The target is a BMC domain-containing protein from Atopobiaceae.

Target sequence: MSNSDADQGSVAVPSRDSADTQVAPAPPKGEGYDLSRGSMDDFGFVYEGKLHIRTEFVSGLQVTFAHILAHPNPWILEDLQLGPFPDPEKVALGLVNCMPVELLPVIVDLMAKSSNVDIQIADRFMGTIMLTGTFSAVRSAMQSSIAWLGTHISGISLPAEITTS

Starting binder: GDDRVSQFRERVTSRNGDEFDFVFQFEESEDDGDSRATLRLWVFLNGDPILVFEVVARSPPDDPEFLRRMLAQLDMYKLIARNEVANLDR

Computed backbone of the complex, before any changes:
Amino acid sequence: MSNSDADQGSVAVPSRDSADTQVAPAPPKGEGYDLSRGSMDDFGFVYEGKLHIRTEFVSGLQVTFAHILAHPNPWILEDLQLGPFPDPEKVALGLVNCMPVELLPVIVDLMAKSSNVDIQIADRFMGTIMLTGTFSAVRSAMQSSIAWLGTHISGISLPAEITTS
Amino acid sequence: GDDRVSQFRERVTSRNGDEFDFVFQFEESEDDGDSRATLRLWVFLNGDPILVFEVVARSPPDDPEFLRRMLAQLDMYKLIARNEVANLDR
Repeated sequence: MSNSDADQGSVAVPSRDSADTQVAPAPPKGEGYDLSRGSMDDFGFVYEGKLHIRTEFVSGLQVTFAHILAHPNPWILEDLQLGPFPDPEKVALGLVNCMPVELLPVIVDLMAKSSNVDIQIADRFMGTIMLTGTFSAVRSAMQSSIAWLGTHISGISLPAEITTS
Repeated sequence: GDDRVSQFRERVTSRNGDEFDFVFQFEESEDDGDSRATLRLWVFLNGDPILVFEVVARSPPDDPEFLRRMLAQLDMYKLIARNEVANLDR
């Protein structure tokens, strides 16, 4: 579940003035997430209503990550310097990483041709692509591009699913 | 060699008093010729884990470009986490 219908009185934005990188309480203890025990090893698992994303890097060609923010917070869009959007409440943000970076132009071309999306960032040094559009357009562009890669590029490793939050 | 774990955390307190902990964890392990590097980001809300992201590399090459790709993935996880926190905080 990506959103709460909770009170709109304030929106938390991580503050750099209050978010010091060095000082935090010890992680809380609990079932299935004890960091000292490595309980997250090698398994995708689902905590009830909690987002869990796991990727394994392999050698060769890979799309290492594919995720959609279905309802990106306006603060996030502003921080990324994206927009303005005519209808920001209907904007989804797609995120893709690939390795090696030479795959990036291929993926960008596939996405641009497959759906009504805008390629907002194509960072050839980090292998990162960010795209915007409606949720269905973003999902369609990502799904069709990944399917094409799986069919036409021998040995490419692809994410098991496009995750959403 | 045995498992080695480094971790780093930062806390963000929202205006309504909710406390979010971002715990970055780097784990290295080696099992008889098989090595593994894992980067994790945990997000806790008032002590409860709400998000976990991880990227794992088995037998990662000793190559700065490969490490850069792992860190790029973690940056995307941080973006997702920031979005979730912003949408959850009231």

Every structure and every change in binding described here is computed rather than measured.

## Step 1: D3R

Asp3, in the binder's first strand, has no lasting contact with the target. Introducing D3R is predicted to raise binding, so this variant becomes the running best. The binder shifts position, and its new arginine only grazes target Ser39. The charge reversal may suit the target's acidic N-terminal region, but the contacts alone do not explain the gain.

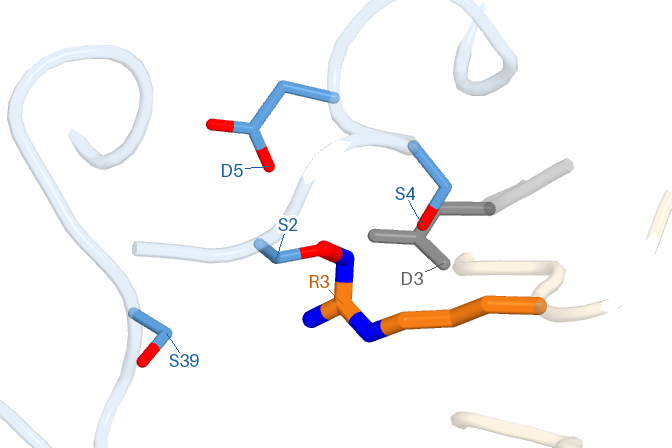
D3R beside target Ser2, Ser4, Asp5 and Ser39, with the old side chain gray, the new one orange and target residues blue. The close-ups each come from a single predicted structure, whose polar contacts are dashed; some don't hold up in repeat predictions, and the text doesn't count them.

## Step 2: E19Y+F53H+R68Q

Binder Phe53, in strand 4, rests on target Leu51 and Ile53. Binder Arg68, in the helix, lies against target Met126, while Glu19 has no partner. Relative to the running best, these mutations make a predicted equivalent binder, and they are not kept. The histidine meets target His52 and Ile53 and hydrogen-bonds to the latter's backbone, perhaps offsetting lost hydrophobic contact. The glutamine hardly reaches Met126, and the tyrosine stays free.

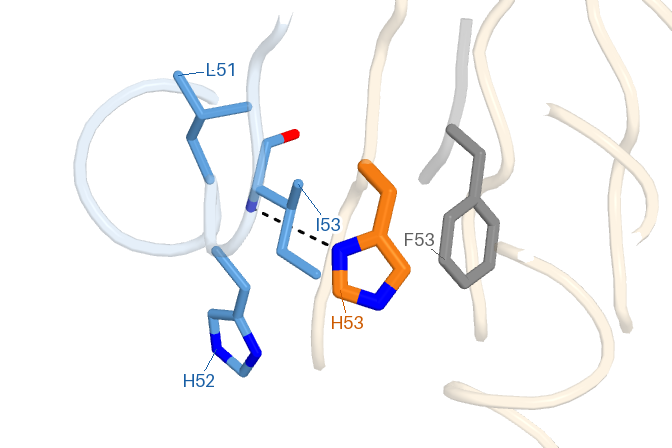
F53H with target Leu51, His52 and Ile53.

## Step 3: F53W

The binder's Phe53, on target Leu51 and Ile53, now changes alone. After F53W, the binder is expected to hold the target far more loosely than the running best does. Tryptophan keeps both partners and adds target Phe65, but the binder moves and its Gln73 loses hydrogen bonds to target Thr55 and the Thr64 backbone. The larger ring probably crowds the space, so an extra contact need not mean a better fit.

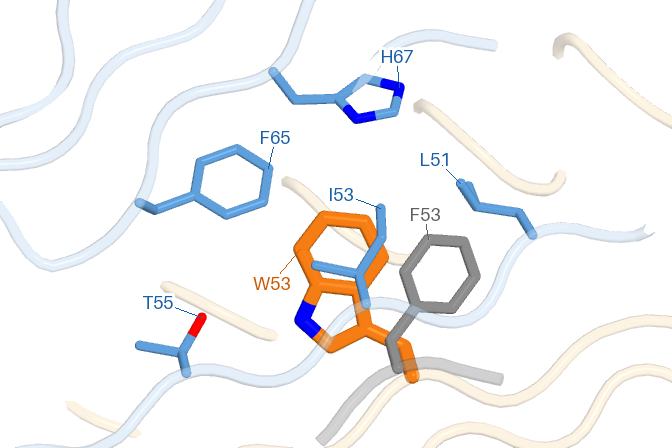
F53W among target Leu51, Ile53, Thr55, Phe65 and His67.

## Step 4: F26V+F53R+N87F

Binder Phe26, in strand 2, is out of contact, and Phe53 sits on its hydrophobic patch. Binder Asn87, late in the helix, hydrogen-bonds to target Asn73 and the His71 backbone. This variant is predicted to be far less able to bind. No reliable model of the complex emerges, so new contacts cannot be described. Burying a charge, removing hydrogen bonds or disturbing the binder's fold could each contribute.

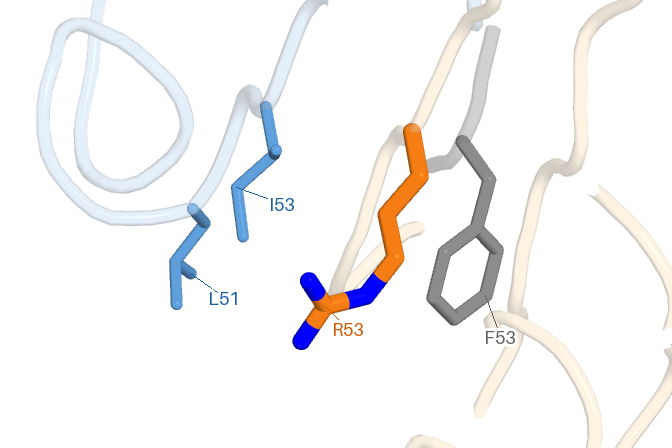
F53R with target Leu51 and Ile53.

## Step 5: W42L+V55N+R58N

Binder Trp42, in strand 3, covers target Met40 and Phe43. On binder strand 4, Val55 touches target Phe57, and Arg58 forms a salt bridge with target Glu56 while lying near the like-charged Arg54. Introducing these mutations is predicted to leave binding about intact, and the running best stands. The leucine loses contact, but the asparagines hydrogen-bond to target Thr55 and Glu56, and the Phe57 contact survives. These bonds and the relief of repulsion may balance the losses.

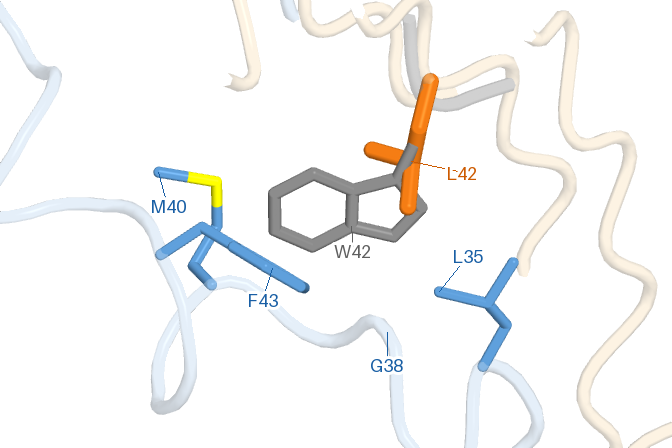
W42L near target Leu35, Gly38, Met40 and Phe43.

## Step 6: L79M

Leu79, on the binder's helix, nestles against target Ile76, Leu80 and Leu95. Relative to the running best, L79M makes a poorer binder in the prediction. Methionine reaches the same residues, although binder Arg82 slips off target Ile76. Branched leucine may fill this hydrophobic site more snugly and cost less to immobilize than flexible methionine.

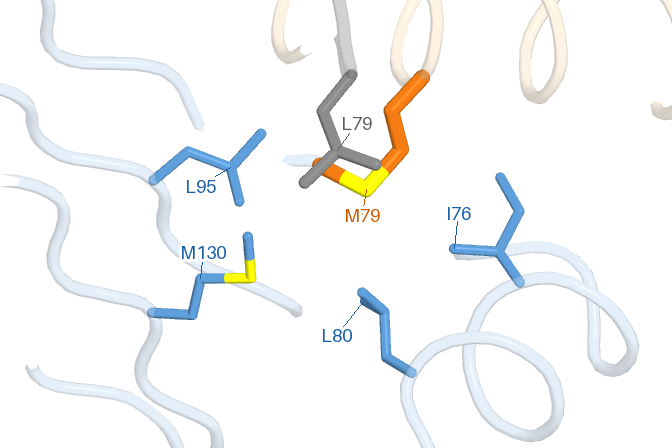
L79M among target Ile76, Leu80, Leu95 and Met130.

## Step 7: R58K+R69A+I80D

Binder Arg58 pairs with target Glu56. On the binder's helix, Arg69 leans on target Met99, and Ile80 fits against target Phe65, His67 and Leu69. After these mutations, the modelled binder holds on far more loosely than the running best does. Lysine preserves the salt bridge, and alanine touches target Phe57 and Met99. Aspartate hydrogen-bonds to target His67 and Ser165 but leaves Phe65. Stripping water from a charge in this hydrophobic site is a likely cost, though its share is not isolated.

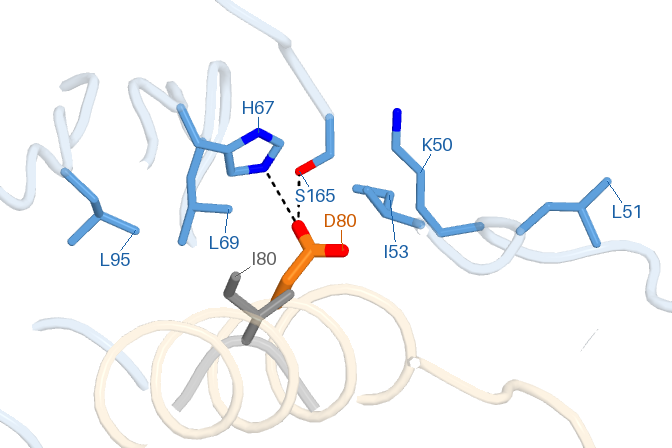
I80D with target Ile53, His67, Leu69, Leu95 and Ser165.

## Step 8: I80Y

Binder Ile80, against target Phe65, His67 and Leu69, is now the only residue changed. The I80Y variant is predicted to be much less able to bind. Tyrosine gives up Phe65 and Leu69, lying instead against target Ile53, His67 and Ser165, and binder Met76 comes away from target Met130. Together with the aspartate result, this suggests a site that needs a compact, nonpolar side chain.

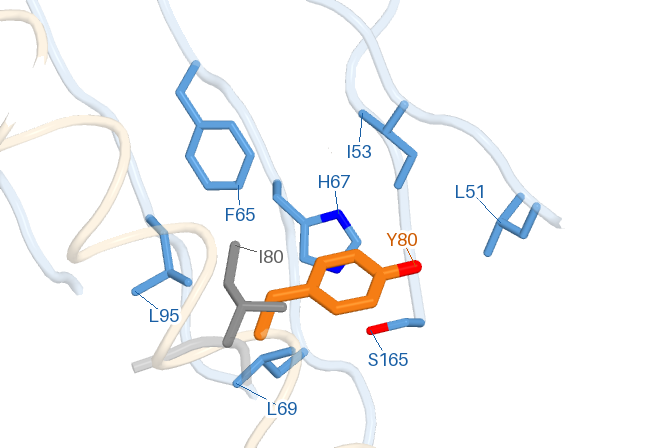
I80Y among target Ile53, Phe65, His67, Leu69 and Ser165.

## Step 9: E19D

Glu19, in the binder's second strand, has no regular partner on the target. Introducing E19D is expected to leave binding essentially intact, and it is not adopted. Aspartate makes no lasting contact either. Shortening an unengaged side chain while keeping its charge presumably changes little at the interface.

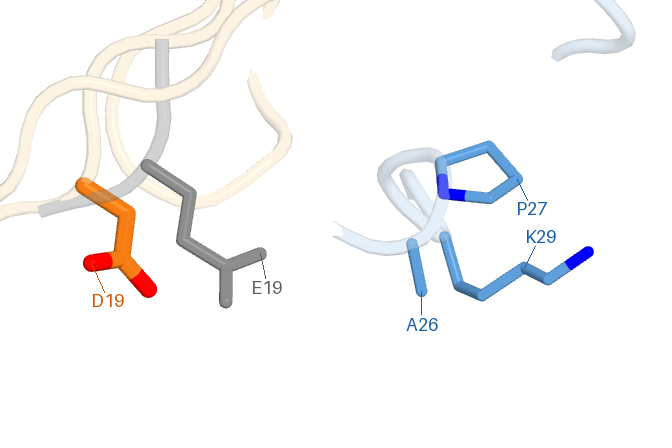
E19D near target Ala26, Pro27 and Lys29.

## Step 10: F8R+W42A+V55S

Binder Phe8, in strand 1, is unengaged, while Trp42 covers target Met40 and Phe43 and Val55 touches target Phe57. Relative to the running best, this combination makes a roughly equivalent binder in the model and is set aside. The arginine finds no partner, and the alanine just brushes target Leu35 and Met40. Serine keeps the Phe57 contact and hydrogen-bonds to target Thr55, as asparagine did. The tryptophan again appears dispensable.

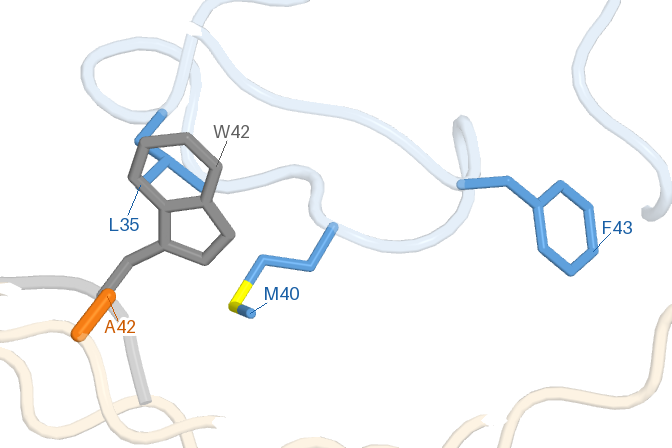
W42A with target Leu35, Met40 and Phe43.

## Step 11: F8L+F44V+E54L

Binder Phe8 and Phe44, the latter in strand 3, lack stable contacts in the running best. Binder Glu54, in strand 4, pairs its backbone with target Ile53 and Thr55, hydrogen-bonds to target His52 and forms a salt bridge with target Arg54. After these mutations, the binder is predicted to hold on more loosely. Binder Leu54 retains the backbone pairing and touches target Met40 and Arg54, while Leu8 skims target Gly9 and Val44 stays free. Losing the glutamate's polar interactions plausibly hurts, despite new salt bridges from binder Arg15 to target Glu78 and Asp79.

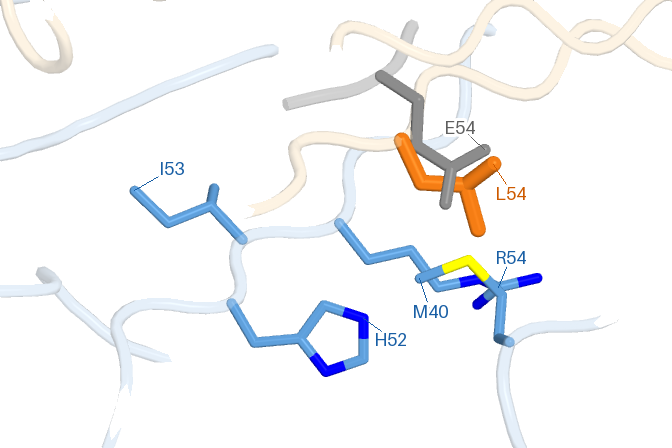
E54L with target Met40, His52, Ile53 and Arg54.

## Step 12: F44L+Y77F+E84L

On the binder's helix, Tyr77 contacts target Ile53 and Phe65 and hydrogen-bonds to target Thr55, while Glu84 bonds to target Ser165. Binder Phe44 is unengaged. This variant is predicted to be less able to bind. The new phenylalanine keeps only Phe65, and neither leucine settles on the target. The lost hydrogen bonds are a reasonable explanation, but their effects cannot be separated.

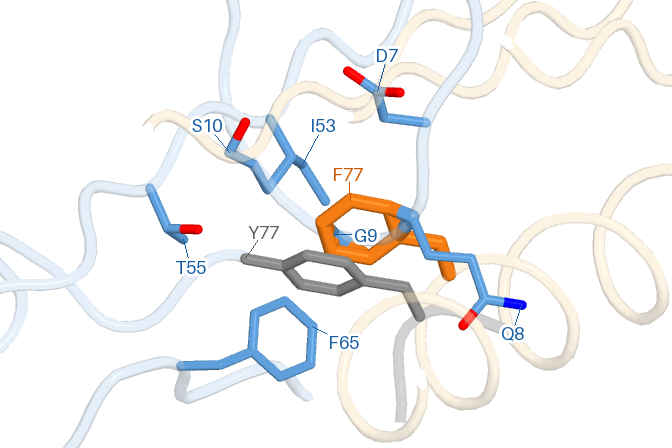
Y77F with target Ile53, Thr55 and Phe65 and the stretch from Asp7 to Ser10.

## Step 13: F24Y+V52L+E65Q

Binder Val52, in strand 4, touches target Met40, Tyr47 and His52 and pairs its backbone with target Leu51 and Ile53. Binder Glu65, in the helix, grazes target Phe125, and Phe24, in strand 2, has no partner. Introducing these mutations is predicted to raise binding, and all are carried into the new running best. Leucine retains the backbone pairing and His52 contact, while the tyrosine and glutamine stay clear of the target. Binder Arg69 gains a hydrogen bond to the target's Phe125 backbone. A subtle repositioning may help, but no single mutation can take the credit.

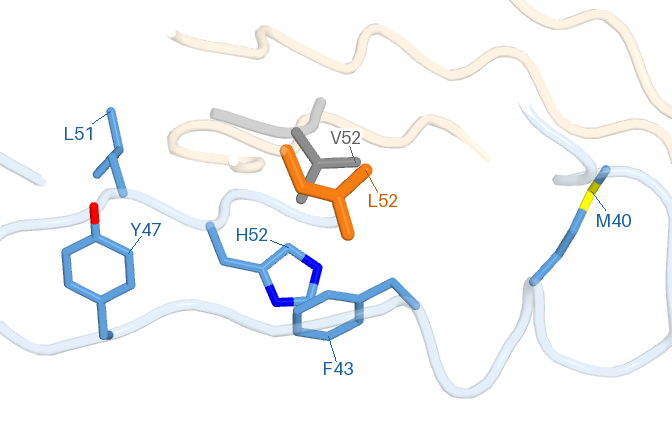
V52L with target Met40, Phe43, Tyr47, Leu51 and His52.

## Step 14: L71F

Leu71 lies in the binder's helix without engaging the target. Relative to the new running best, L71F makes a predicted equivalent binder and is not retained. Phenylalanine also stays out of contact, so its extra bulk apparently adds nothing to the interface.

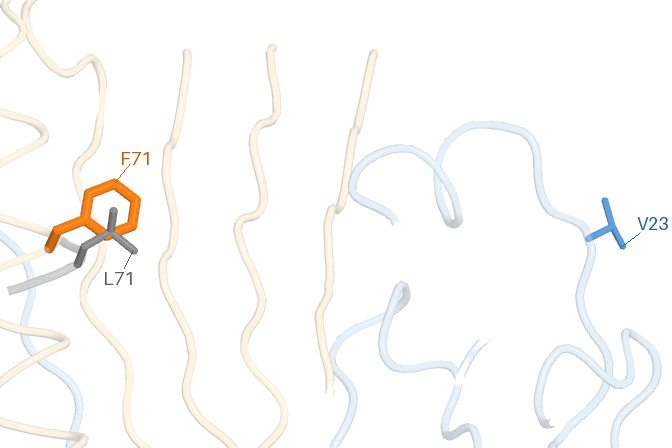
L71F near target Val23.

## Step 15: N16K+L51A+Q73L

Gln73, on the binder's helix, hydrogen-bonds to target Thr55, Thr64 and Asn97 and rests on target Phe57 and Phe65. Binder Leu51, in strand 4, touches the target's own Leu51, and binder Asn16 sits free in a loop. After these mutations, the binder is expected to hold on more loosely than the running best does. The alanine keeps its partner, and the lysine finds none. The new leucine occupies much the same site as the glutamine but cannot make its hydrogen bonds. Leaving those polar target groups unsatisfied is the likeliest cost, though it is not tested alone.

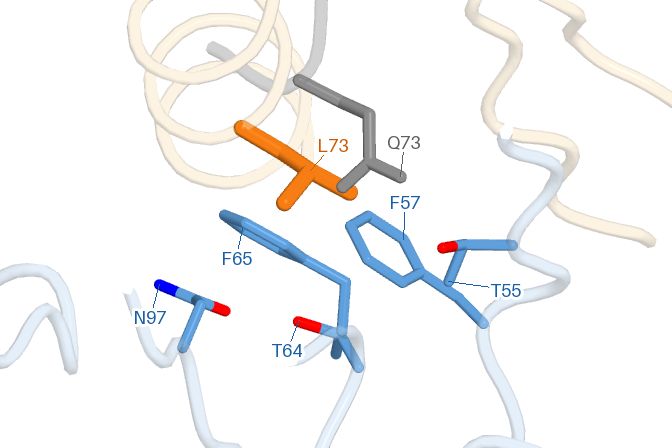
Q73L among target Thr55, Phe57, Thr64, Phe65 and Asn97.

## Step 16: V5R+F8R+W42A

In the binder's first strand, Val5 is unengaged and Phe8 now brushes target Val13 and Pro25. Binder Trp42 lies on target Phe43. This variant is predicted to be about as able to bind, so the running best remains. Binder Arg5 hydrogen-bonds to the target's Ser36 backbone, Arg8 skims target Asp7, and Ala42 meets target Leu35. These loop contacts seem to be traded at little net cost.

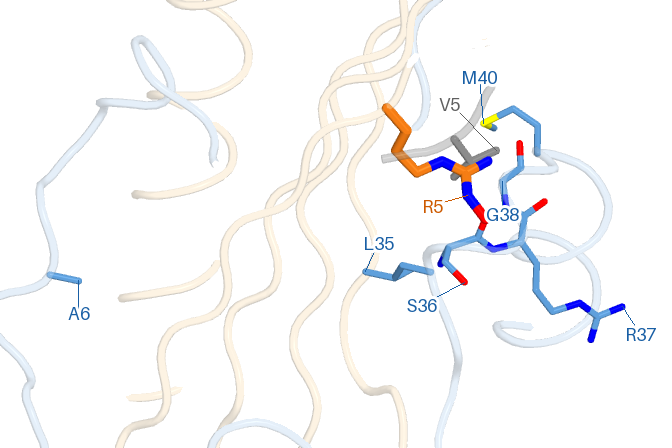
V5R near target Leu35, Ser36, Arg37, Gly38 and Met40.

## Step 17: F8R

Binder Phe8, in light contact with target Val13 and Pro25, now changes alone. Introducing F8R is predicted to leave binding intact, and it is not kept. Arginine has no lasting partner, suggesting that the ring's glancing contacts contribute little.

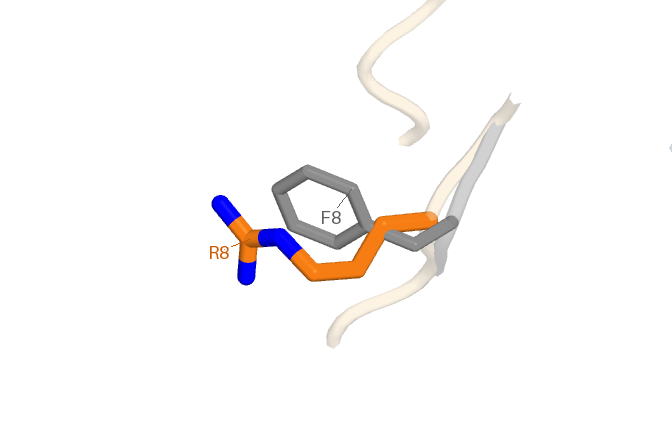
F8R, with the old binder overlaid on the new pose and no target residue close enough to draw.

## Step 18: R3A+E27D+E54F

Binder Arg3 now hydrogen-bonds to the target's Arg37 backbone, and Glu27, in strand 2, is unengaged. Binder Glu54 still bonds to target His52 and Arg54. Relative to the running best, these mutations make a far poorer binder in the prediction. Neither the alanine nor the aspartate contacts the target. Phenylalanine preserves the backbone pairing and lies against target Asp42, His52 and Arg54, but the salt bridge and His52 hydrogen bond disappear. As in step 11, losing the glutamate probably matters, although removing the arginine introduced in step 1 may also contribute.

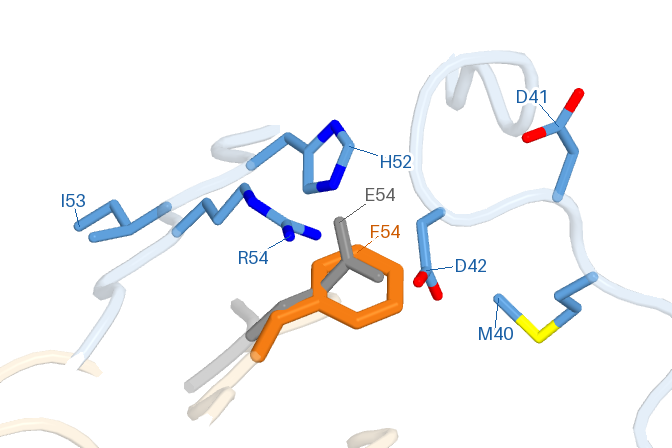
E54F with target Met40, Asp42, His52, Ile53 and Arg54.

## The resulting design

The best design overall comes from step 13 and carries D3R+F24Y+V52L+E65Q. It has a confidently modelled interface and is predicted to bind better than the starting binder.

Final binder: GDRRVSQFRERVTSRNGDEFDFVYQFEESEDDGDSRATLRLWVFLNGDPILLFEVVARSPPDDPQFLRRMLAQLDMYKLIARNEVANLDR

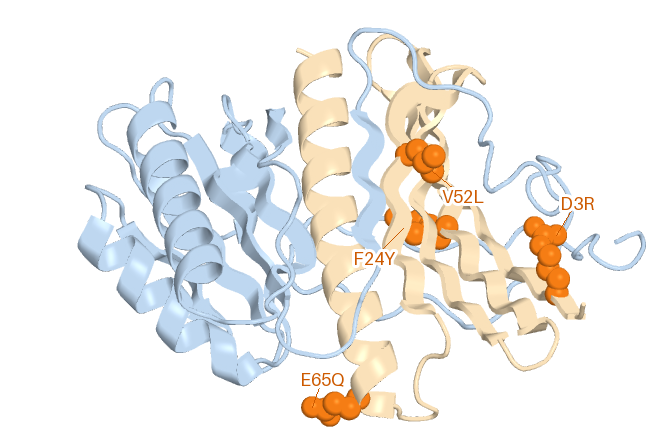
The whole final complex, with the target pale blue, the binder pale orange and side chains that differ from the start shown as orange spheres.

## What this target wants

The predictions favor a binder that pairs the backbone of its residues 52, 54 and 56 with the target stretch from Leu51 to Phe57 and lays a helix across the neighboring hydrophobic surface. Fit matters there: the favored binder residues are Phe53 against target Leu51 and Ile53, Leu79 against target Ile76, Leu80 and Leu95, and Ile80 against target Phe65, His67 and Leu69.

They also favor keeping polar partners, although this evidence comes from combined mutations. Binder Glu54 complements target His52 and Arg54, binder Gln73 satisfies target Thr55, Thr64 and Asn97, and binder Tyr77 bonds to target Thr55. Arginine is preferred to aspartate at binder position 3, while positions 8, 19, 42, 55 and 71 tolerate the changes tried.

The predictions argue against larger rings or buried charges at binder positions 53 and 80, methionine at 79, and purely hydrophobic replacements at 54, 73 and 77.